Changing a nanobody against a DUF6148 family protein

The target was a DUF6148 family protein from Bacillales, or possibly one domain of it. Its modelled site combined a helical surface of charged and hydrophobic side chains with a short stretch of strand and loop.

Target sequence: MSNIKNELVDAQEMLKLWRDAEKNLASGRVKSYAVGSRNLTYLDLKEITERITYWENKVKKLKILASGRQIRRAKRFIPRDL

Starting nanobody: QVQLQESGGGLVQAGGSLRLSCTASGRTSIIEATGWFRQAPGKEREFVATVDSSGSSTDYADSVKGRFTISRDNAKNTVYLQMNSLKPEDTAVYYCAAQLFPGSRDSRRYDYWGQGTQVTVSS

Modelled complex:
């Protein structure tokens, strides 16, 4: 199942998008930043920070889930201890 | 990106029922909540209902609670708004919107919007 990998890629791209928005708006490099139907400005920086936190947490969760599938496929069954 | 398309609008008599559909296409996996908003001529766009991506968390405007039901079918990437006991004041253009963040009543937080479907309720 590739849905978890696709979700992880999407989450990473969204995190980059919001980080780039923060960087450009906070520096004054641009006056507005488009996301979908929205035009964000420096007045939206608090919301942008909330979005970054959300996507950071989602990326962490998806990495664990994807790793669980990889770990299950590649993980050796070892009764510890040695 | 995400595209949203509404359907199911039309003319209906007061007391009648209508079901709106909102079908998402594109990168639908990034959608965290889908909602309905409405706008009558000369009025501000107002919140109607929202549902999270799992379908288990919903919220409704007080003016529609008990009459409208939001639901979703994730296999079809479709969110429904079942509108019962319709009143003339429900007449508006209904917009579907998607948020890349947990759901909100605030239209400014919704990142993608459909083009709208007209609902007209006659007395």
């Amino acid at each position: 199942m590739s849905n978890i990998k696709n979700e992880l890629v999407d989450a990473q791209e969204m995190l980059k998008l919001w980080r780039d928005a923060e960087k450009n708006l906070a520096s004054g490099r641009v006056k507005s930043y488009a996301v979908g139907s929205r035009n964000l400005t420096y007045l939206d920086l608090k919301e942008i920070t909330e979005r970054i936190t959300y996507w950071e947490n989602k990326v962490k969760k998806l990495k664990i889930l994807a790793s669980g599938r990889q770990i299950r496929r590649a993980k050796r069954f070892i009764p510890r201890d040695l | 990106q995400v595209q949203l398309q509404e359907s199911g609008g039309g003319l209906v008599q007061a007391g009648g029922s209508l079901r709106l559909s909102c079908t998402a296409s594109g990168r639908t996996s990034i959608i965290e909540a889908t909602g309905w908003f409405r706008q009558a001529p000369g009025k501000e766009r107002e919140f109607v209902a929202t549902v999270d991506s799992s379908g288990s968390s919903t919220d409704y405007a007080d003016s529609v609670k008990g009459r409208f039901t939001i639901s979703r079918d994730n296999a079809k990437n479709t969110v429904y708004l079942q509108m019962n006991s319709l009143k003339p004041e429900d007449t508006a253009v209904y917009y579907c919107a998607a948020q890349l963040f947990p759901g909100s009543r605030d239209s400014r937080r919704y990142d993608y919007w459909g083009q709208g479907t007209q609902v007209t309720v006659s007395s």

All structures and shifts in binding were computed, and nothing was measured at the bench. Numbering runs sequentially along each chain and follows no antibody scheme. Each mutant was made from the best design so far, the baseline, and its changes were carried forward only where I say so.

The first change was S29Q in CDR1. The starting nanobody could not be placed reliably on the target, so its serine had no assignable partners. S29Q left predicted binding about unchanged, and the placement stayed too uncertain to interpret.

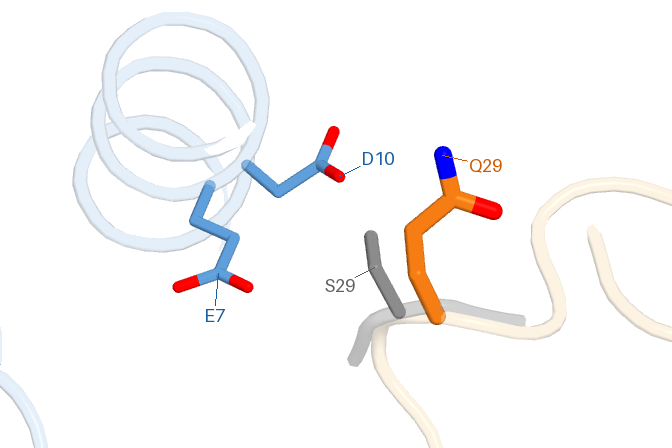
S29Q, with the old side chain in gray, the new one in orange, and target E7 and D10 in blue. Dashes in these pictures mark polar contacts in a single prediction; the text goes by what most predictions agree on, which may be fewer bonds.

F101Y and R108S came together in CDR3, again with no prior contacts to go on. Predicted affinity was higher, and this mutant became the baseline. The nanobody now had a defined pose, with its Y101 against target E50, R51 and Y54, and its S108 making a backbone hydrogen bond to target R38. Tyrosine may suit that partly polar patch, and removing an arginine may have eased repulsion near R38, but neither change was tested alone.

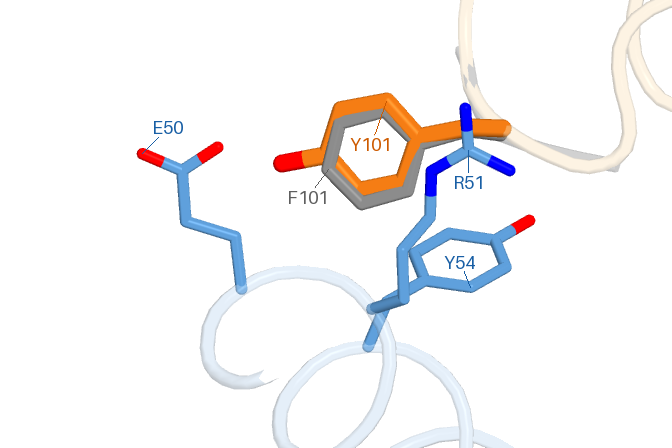
F101Y beside target E50, R51 and Y54.

L100T replaced a CDR3 leucine that only grazed target M14, R51 and W55. The mutant showed better predicted binding and was kept. Threonine packed against M14, hydrogen bonded to R51 and made a backbone hydrogen bond to W55, while binder R27 gained contact with target D10. A compact side chain with both a methyl and a hydroxyl probably matched this mixed surface.

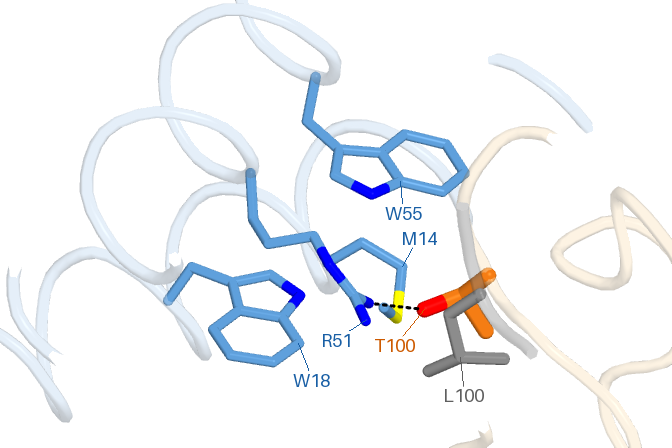
L100T among target M14, W18, R51 and W55.

Y112F removed the hydroxyl from a CDR3 tyrosine lying against target G36. As I read the prediction, it was a loss for binding. Phenylalanine still lay against that loop glycine, so the contacts did not explain the drop.

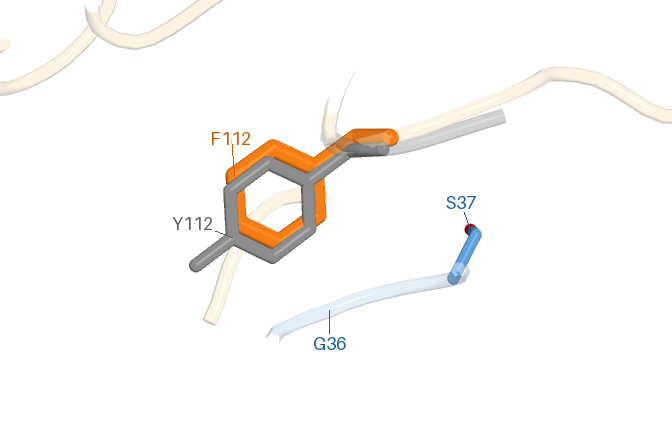
Y112F beside target G36 and S37.

I30T changed a CDR1 isoleucine that rested on target D10, M14 and W55. Against the baseline, it was predicted to make a better binder, and it was carried forward. Threonine kept the same partners, although binder R27 lost a salt bridge to target E13. I suspect it preserved the branched shape while sitting more comfortably beside the charged D10.

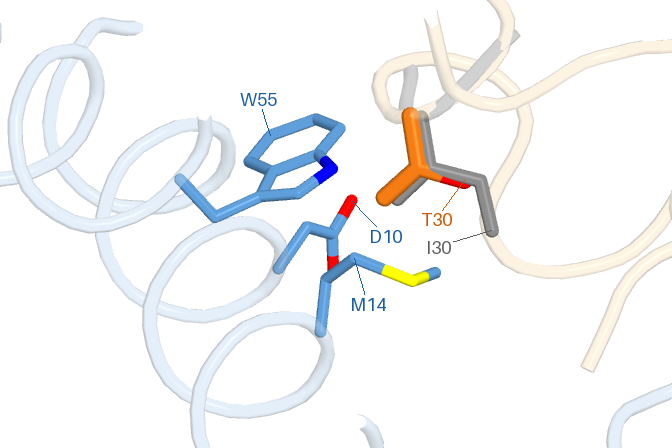
I30T with target D10, M14 and W55.

R27K was paired with Y110W. The CDR1 arginine touched target D10 and E13, forming a salt bridge with D10, while the CDR3 tyrosine merely brushed target R38. The modelled complex bound less tightly than the baseline. Lysine formed salt bridges to both acids but no longer packed against E13, and tryptophan remained marginal. Either change could have been responsible, and the added charge pair was evidently not enough to compensate.

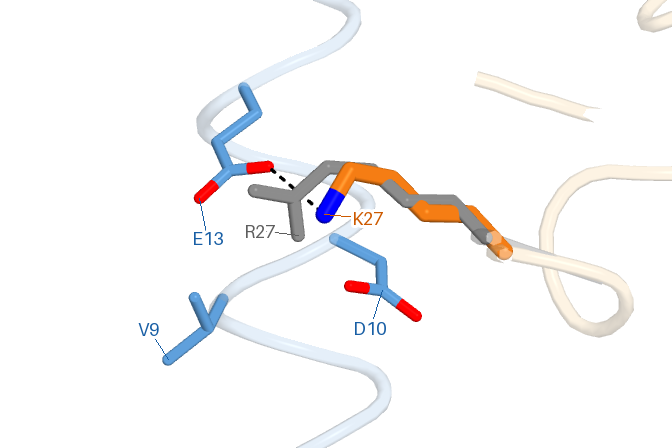
R27K near target V9, D10 and E13.

Y101W and Y110R replaced the tyrosine lying across target E50, R51 and Y54 and the one skimming target R38. Together they greatly weakened predicted binding, and no reliable pose remained. The larger ring may not have fitted, or the new arginine may have been repelled by R38.

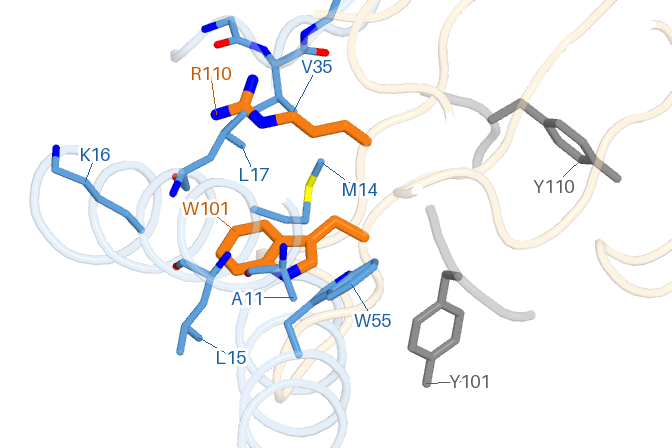
The Y101W, Y110R mutant laid onto the earlier design's pose, with target residues including M14, V35, G36 and W55.

R27H and T100W removed the arginine beside target D10 and E13 and the threonine engaging target M14, R51 and W55. Predicted affinity was far lower than the baseline's. The nanobody again could not be placed with confidence. Bulk at binder position 100 was a plausible cause, though the histidine could have contributed.

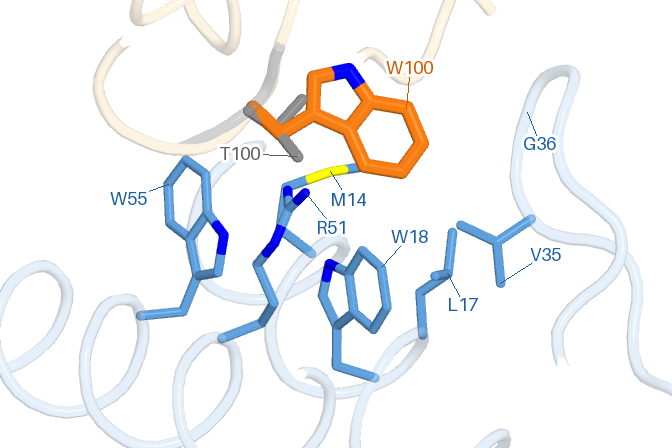
T100W among target residues including M14, W18, R51 and W55.

S29K changed a CDR1 serine that, in this baseline, hydrogen bonded to target D10. The mutant showed poorer predicted binding. Lysine lay against target E7 but formed no salt bridge, so it seemed to have surrendered a well-placed hydrogen bond for little return, despite the acidic surroundings.

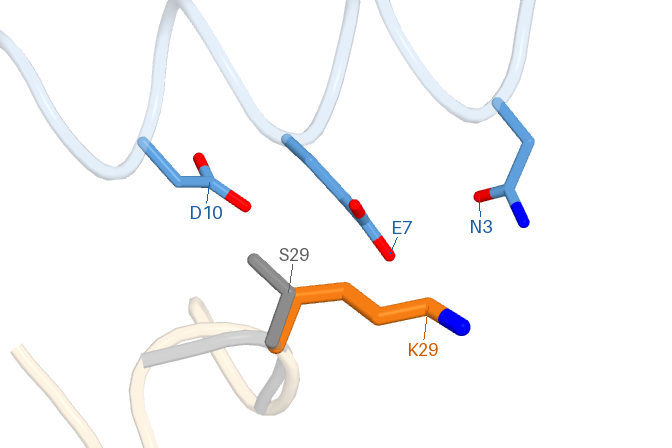
S29K near target N3, E7 and D10.

E32L came with Y110Q. The CDR1 glutamate packed against and hydrogen bonded to target Y54 and formed a salt bridge with target K58, whereas binder Y110 hardly reached target R38. To my eye, the pair was a predicted loss for binding. Leucine kept only the packing, glutamine stayed peripheral, and binder D111 lost its packing against R38. The glutamate's missing polar bonds offered the simplest explanation, though that change was not isolated.

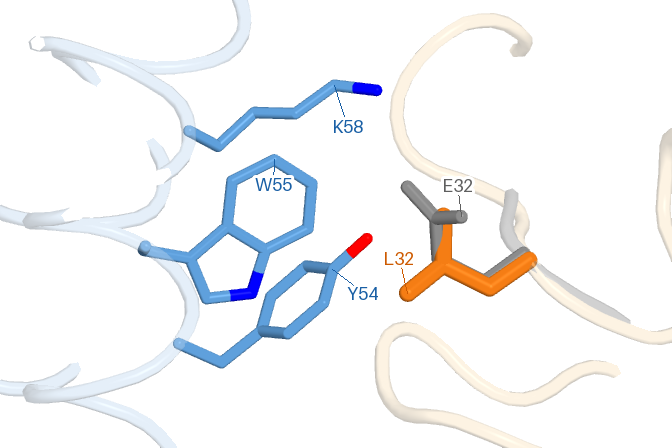
E32L beside target Y54, W55 and K58.

P102W replaced the CDR3 proline resting against target Y54. Relative to the baseline, it was predicted to make a much poorer binder. Tryptophan found no consistent partner, and binder T100 lost its backbone hydrogen bond to target W55, suggesting that the disturbance spread along the loop.

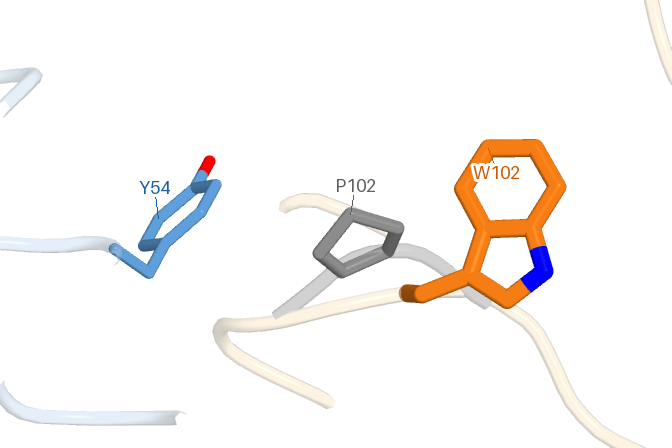
P102W with target Y54.

P102L put leucine in place of the same proline against target Y54. This complex was predicted to bind less tightly than the baseline. Leucine did retain the contact, which may be why it cost less than tryptophan. Both results suggested that proline's compact ring or its restraint on the backbone mattered.

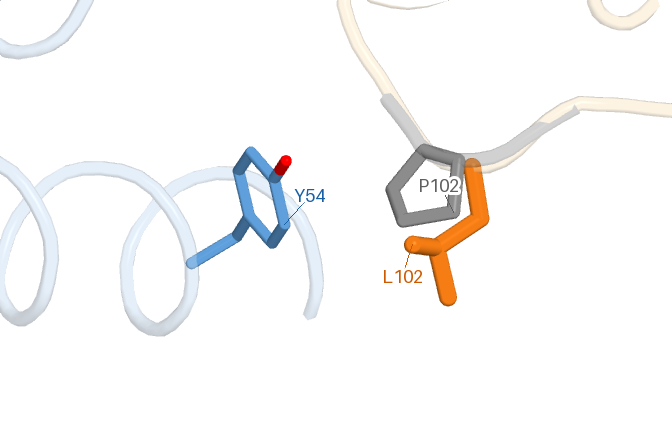
P102L with target Y54.

T100Y changed the threonine that packed against target M14 and W55 and hydrogen bonded to target R51. It sharply weakened predicted binding. Tyrosine kept that packing and the backbone bond to W55, and even reached target W18, but lost the bond to R51. Elsewhere, binder R27, Q99 and D111 gained polar contacts with target E13, R51 and S37, respectively, while binder R27 and W113 lost packing against E13 and S37. The ring probably forced the interface to readjust, consistent with threonine also outperforming the larger leucine here.

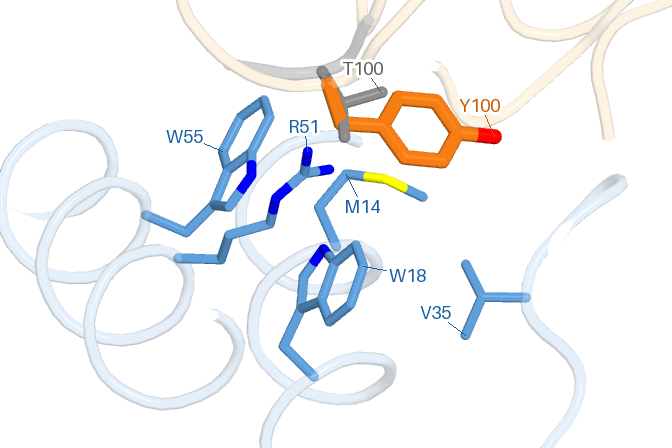
T100Y among target M14, W18, V35, R51 and W55.

R27S and Y112W changed the arginine beside target D10 and E13 and the tyrosine on target G36. Computed affinity fell far below the baseline's. Serine touched D10 without a salt bridge, tryptophan stayed on G36, and binder T100 lost its hydrogen bond to target R51. The bigger ring may have displaced CDR3, but its effect could not be separated from the serine's.

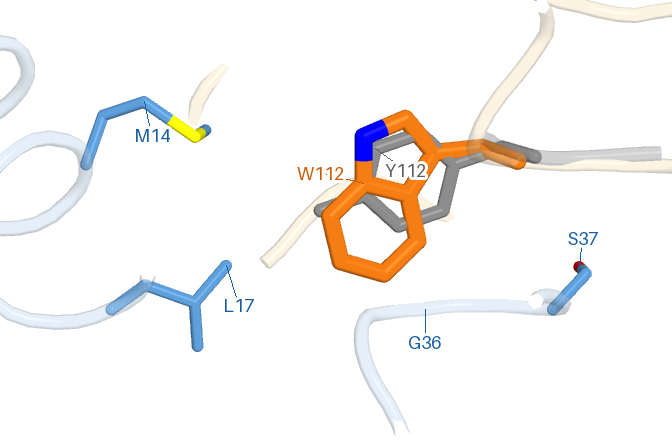
Y112W near target M14, L17, G36 and S37.

S29T added a methyl group to the serine hydrogen bonded to target D10. The mutant showed essentially unchanged predicted binding, so serine stayed. Threonine preserved the bond and also touched target E7. Taken with the lysine result, this suggested that the hydroxyl counted for more than contact with E7.

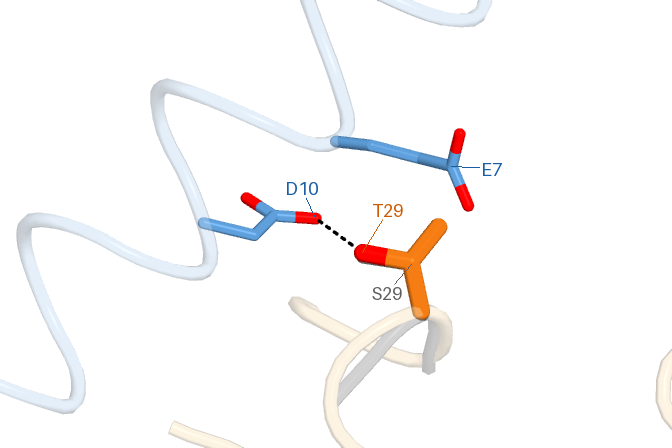
S29T beside target E7 and D10.

Y101I and R109L both altered CDR3. The tyrosine covered target E50, R51 and Y54, while the arginine packed against target E47, paired with E50 and made a backbone hydrogen bond to R51, close to that residue's like charge. The pair was predicted to leave a far poorer binder than the baseline. Isoleucine lost contact with E50, and leucine kept only the backbone bond. Binder T100 also lost its backbone bond to target W55, and binder D111 came near the similarly charged E47. Abandoning the acidic patch probably outweighed any relief from repulsion between the arginines.

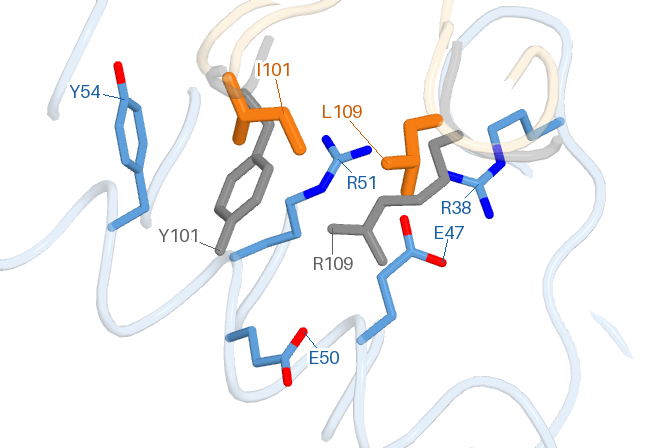
R109L and Y101I with target R38, E47, E50, R51 and Y54.

R27P and Q99V replaced the CDR1 arginine contacting target D10 and E13 and a CDR3 glutamine that scarcely met target R51. The modelled complex bound more tightly than the baseline, and both changes were kept. Proline packed against D10, valine remained marginal, and binder S29 gained contact with target E7. The arginine's salt bridge was therefore dispensable in this combination. Proline or valine may have favorably stiffened a loop, but neither could be credited alone.

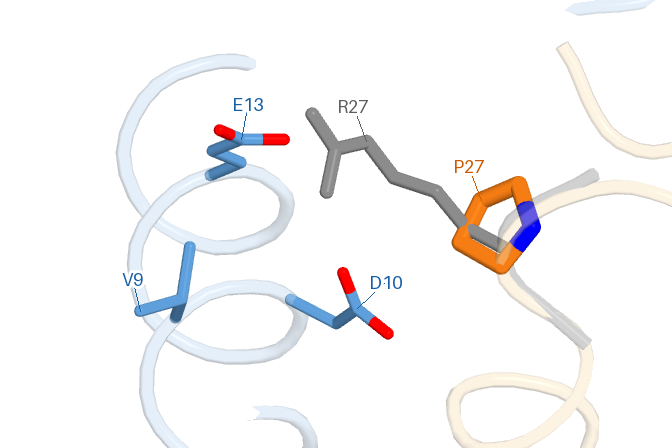
R27P near target V9, D10 and E13.

That mutant was the best overall, carrying R27P, I30T, Q99V, L100T, F101Y and R108S. It had a confidently modelled interface and was predicted to bind far better than the start.

Final sequence: QVQLQESGGGLVQAGGSLRLSCTASGPTSTIEATGWFRQAPGKEREFVATVDSSGSSTDYADSVKGRFTISRDNAKNTVYLQMNSLKPEDTAVYYCAAVTYPGSRDSSRYDYWGQGTQVTVSS

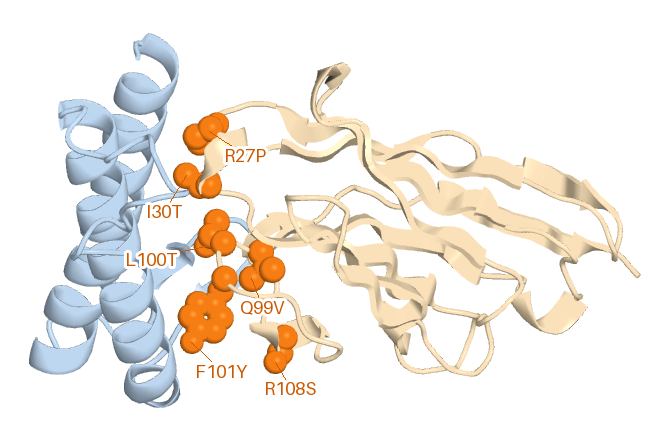
The whole final complex, with the target pale blue, the binder pale orange, and side chains differing from the start as orange spheres.

For this target, the predictions favored a closely fitted CDR3, with threonine at binder position 100 against target M14, R51 and W55, tyrosine at 101 across target E50, R51 and Y54, and proline at 102 on Y54. In the final model, complementary charges accompanied this core, with binder R109 pairing with target E47 and E50, and binder D111 with target R38 and R51. Binder S108, D111, Y112 and W113 held the target's G36 to R38 stretch through packing and backbone hydrogen bonds, with tyrosine preferred to phenylalanine at 112.

In CDR1, they favored small hydroxyl-bearing residues at 29 and 30 near target D10, glutamate at 32 facing target Y54 and K58, and proline at 27 when accompanied by valine at 99 in CDR3. They argued against large aromatics at binder positions 100 and 102, and against combinations that traded the salt bridges at 32 or 109 for leucine. Across the site, keeping well-placed polar bonds generally served predicted binding better than adding bulk.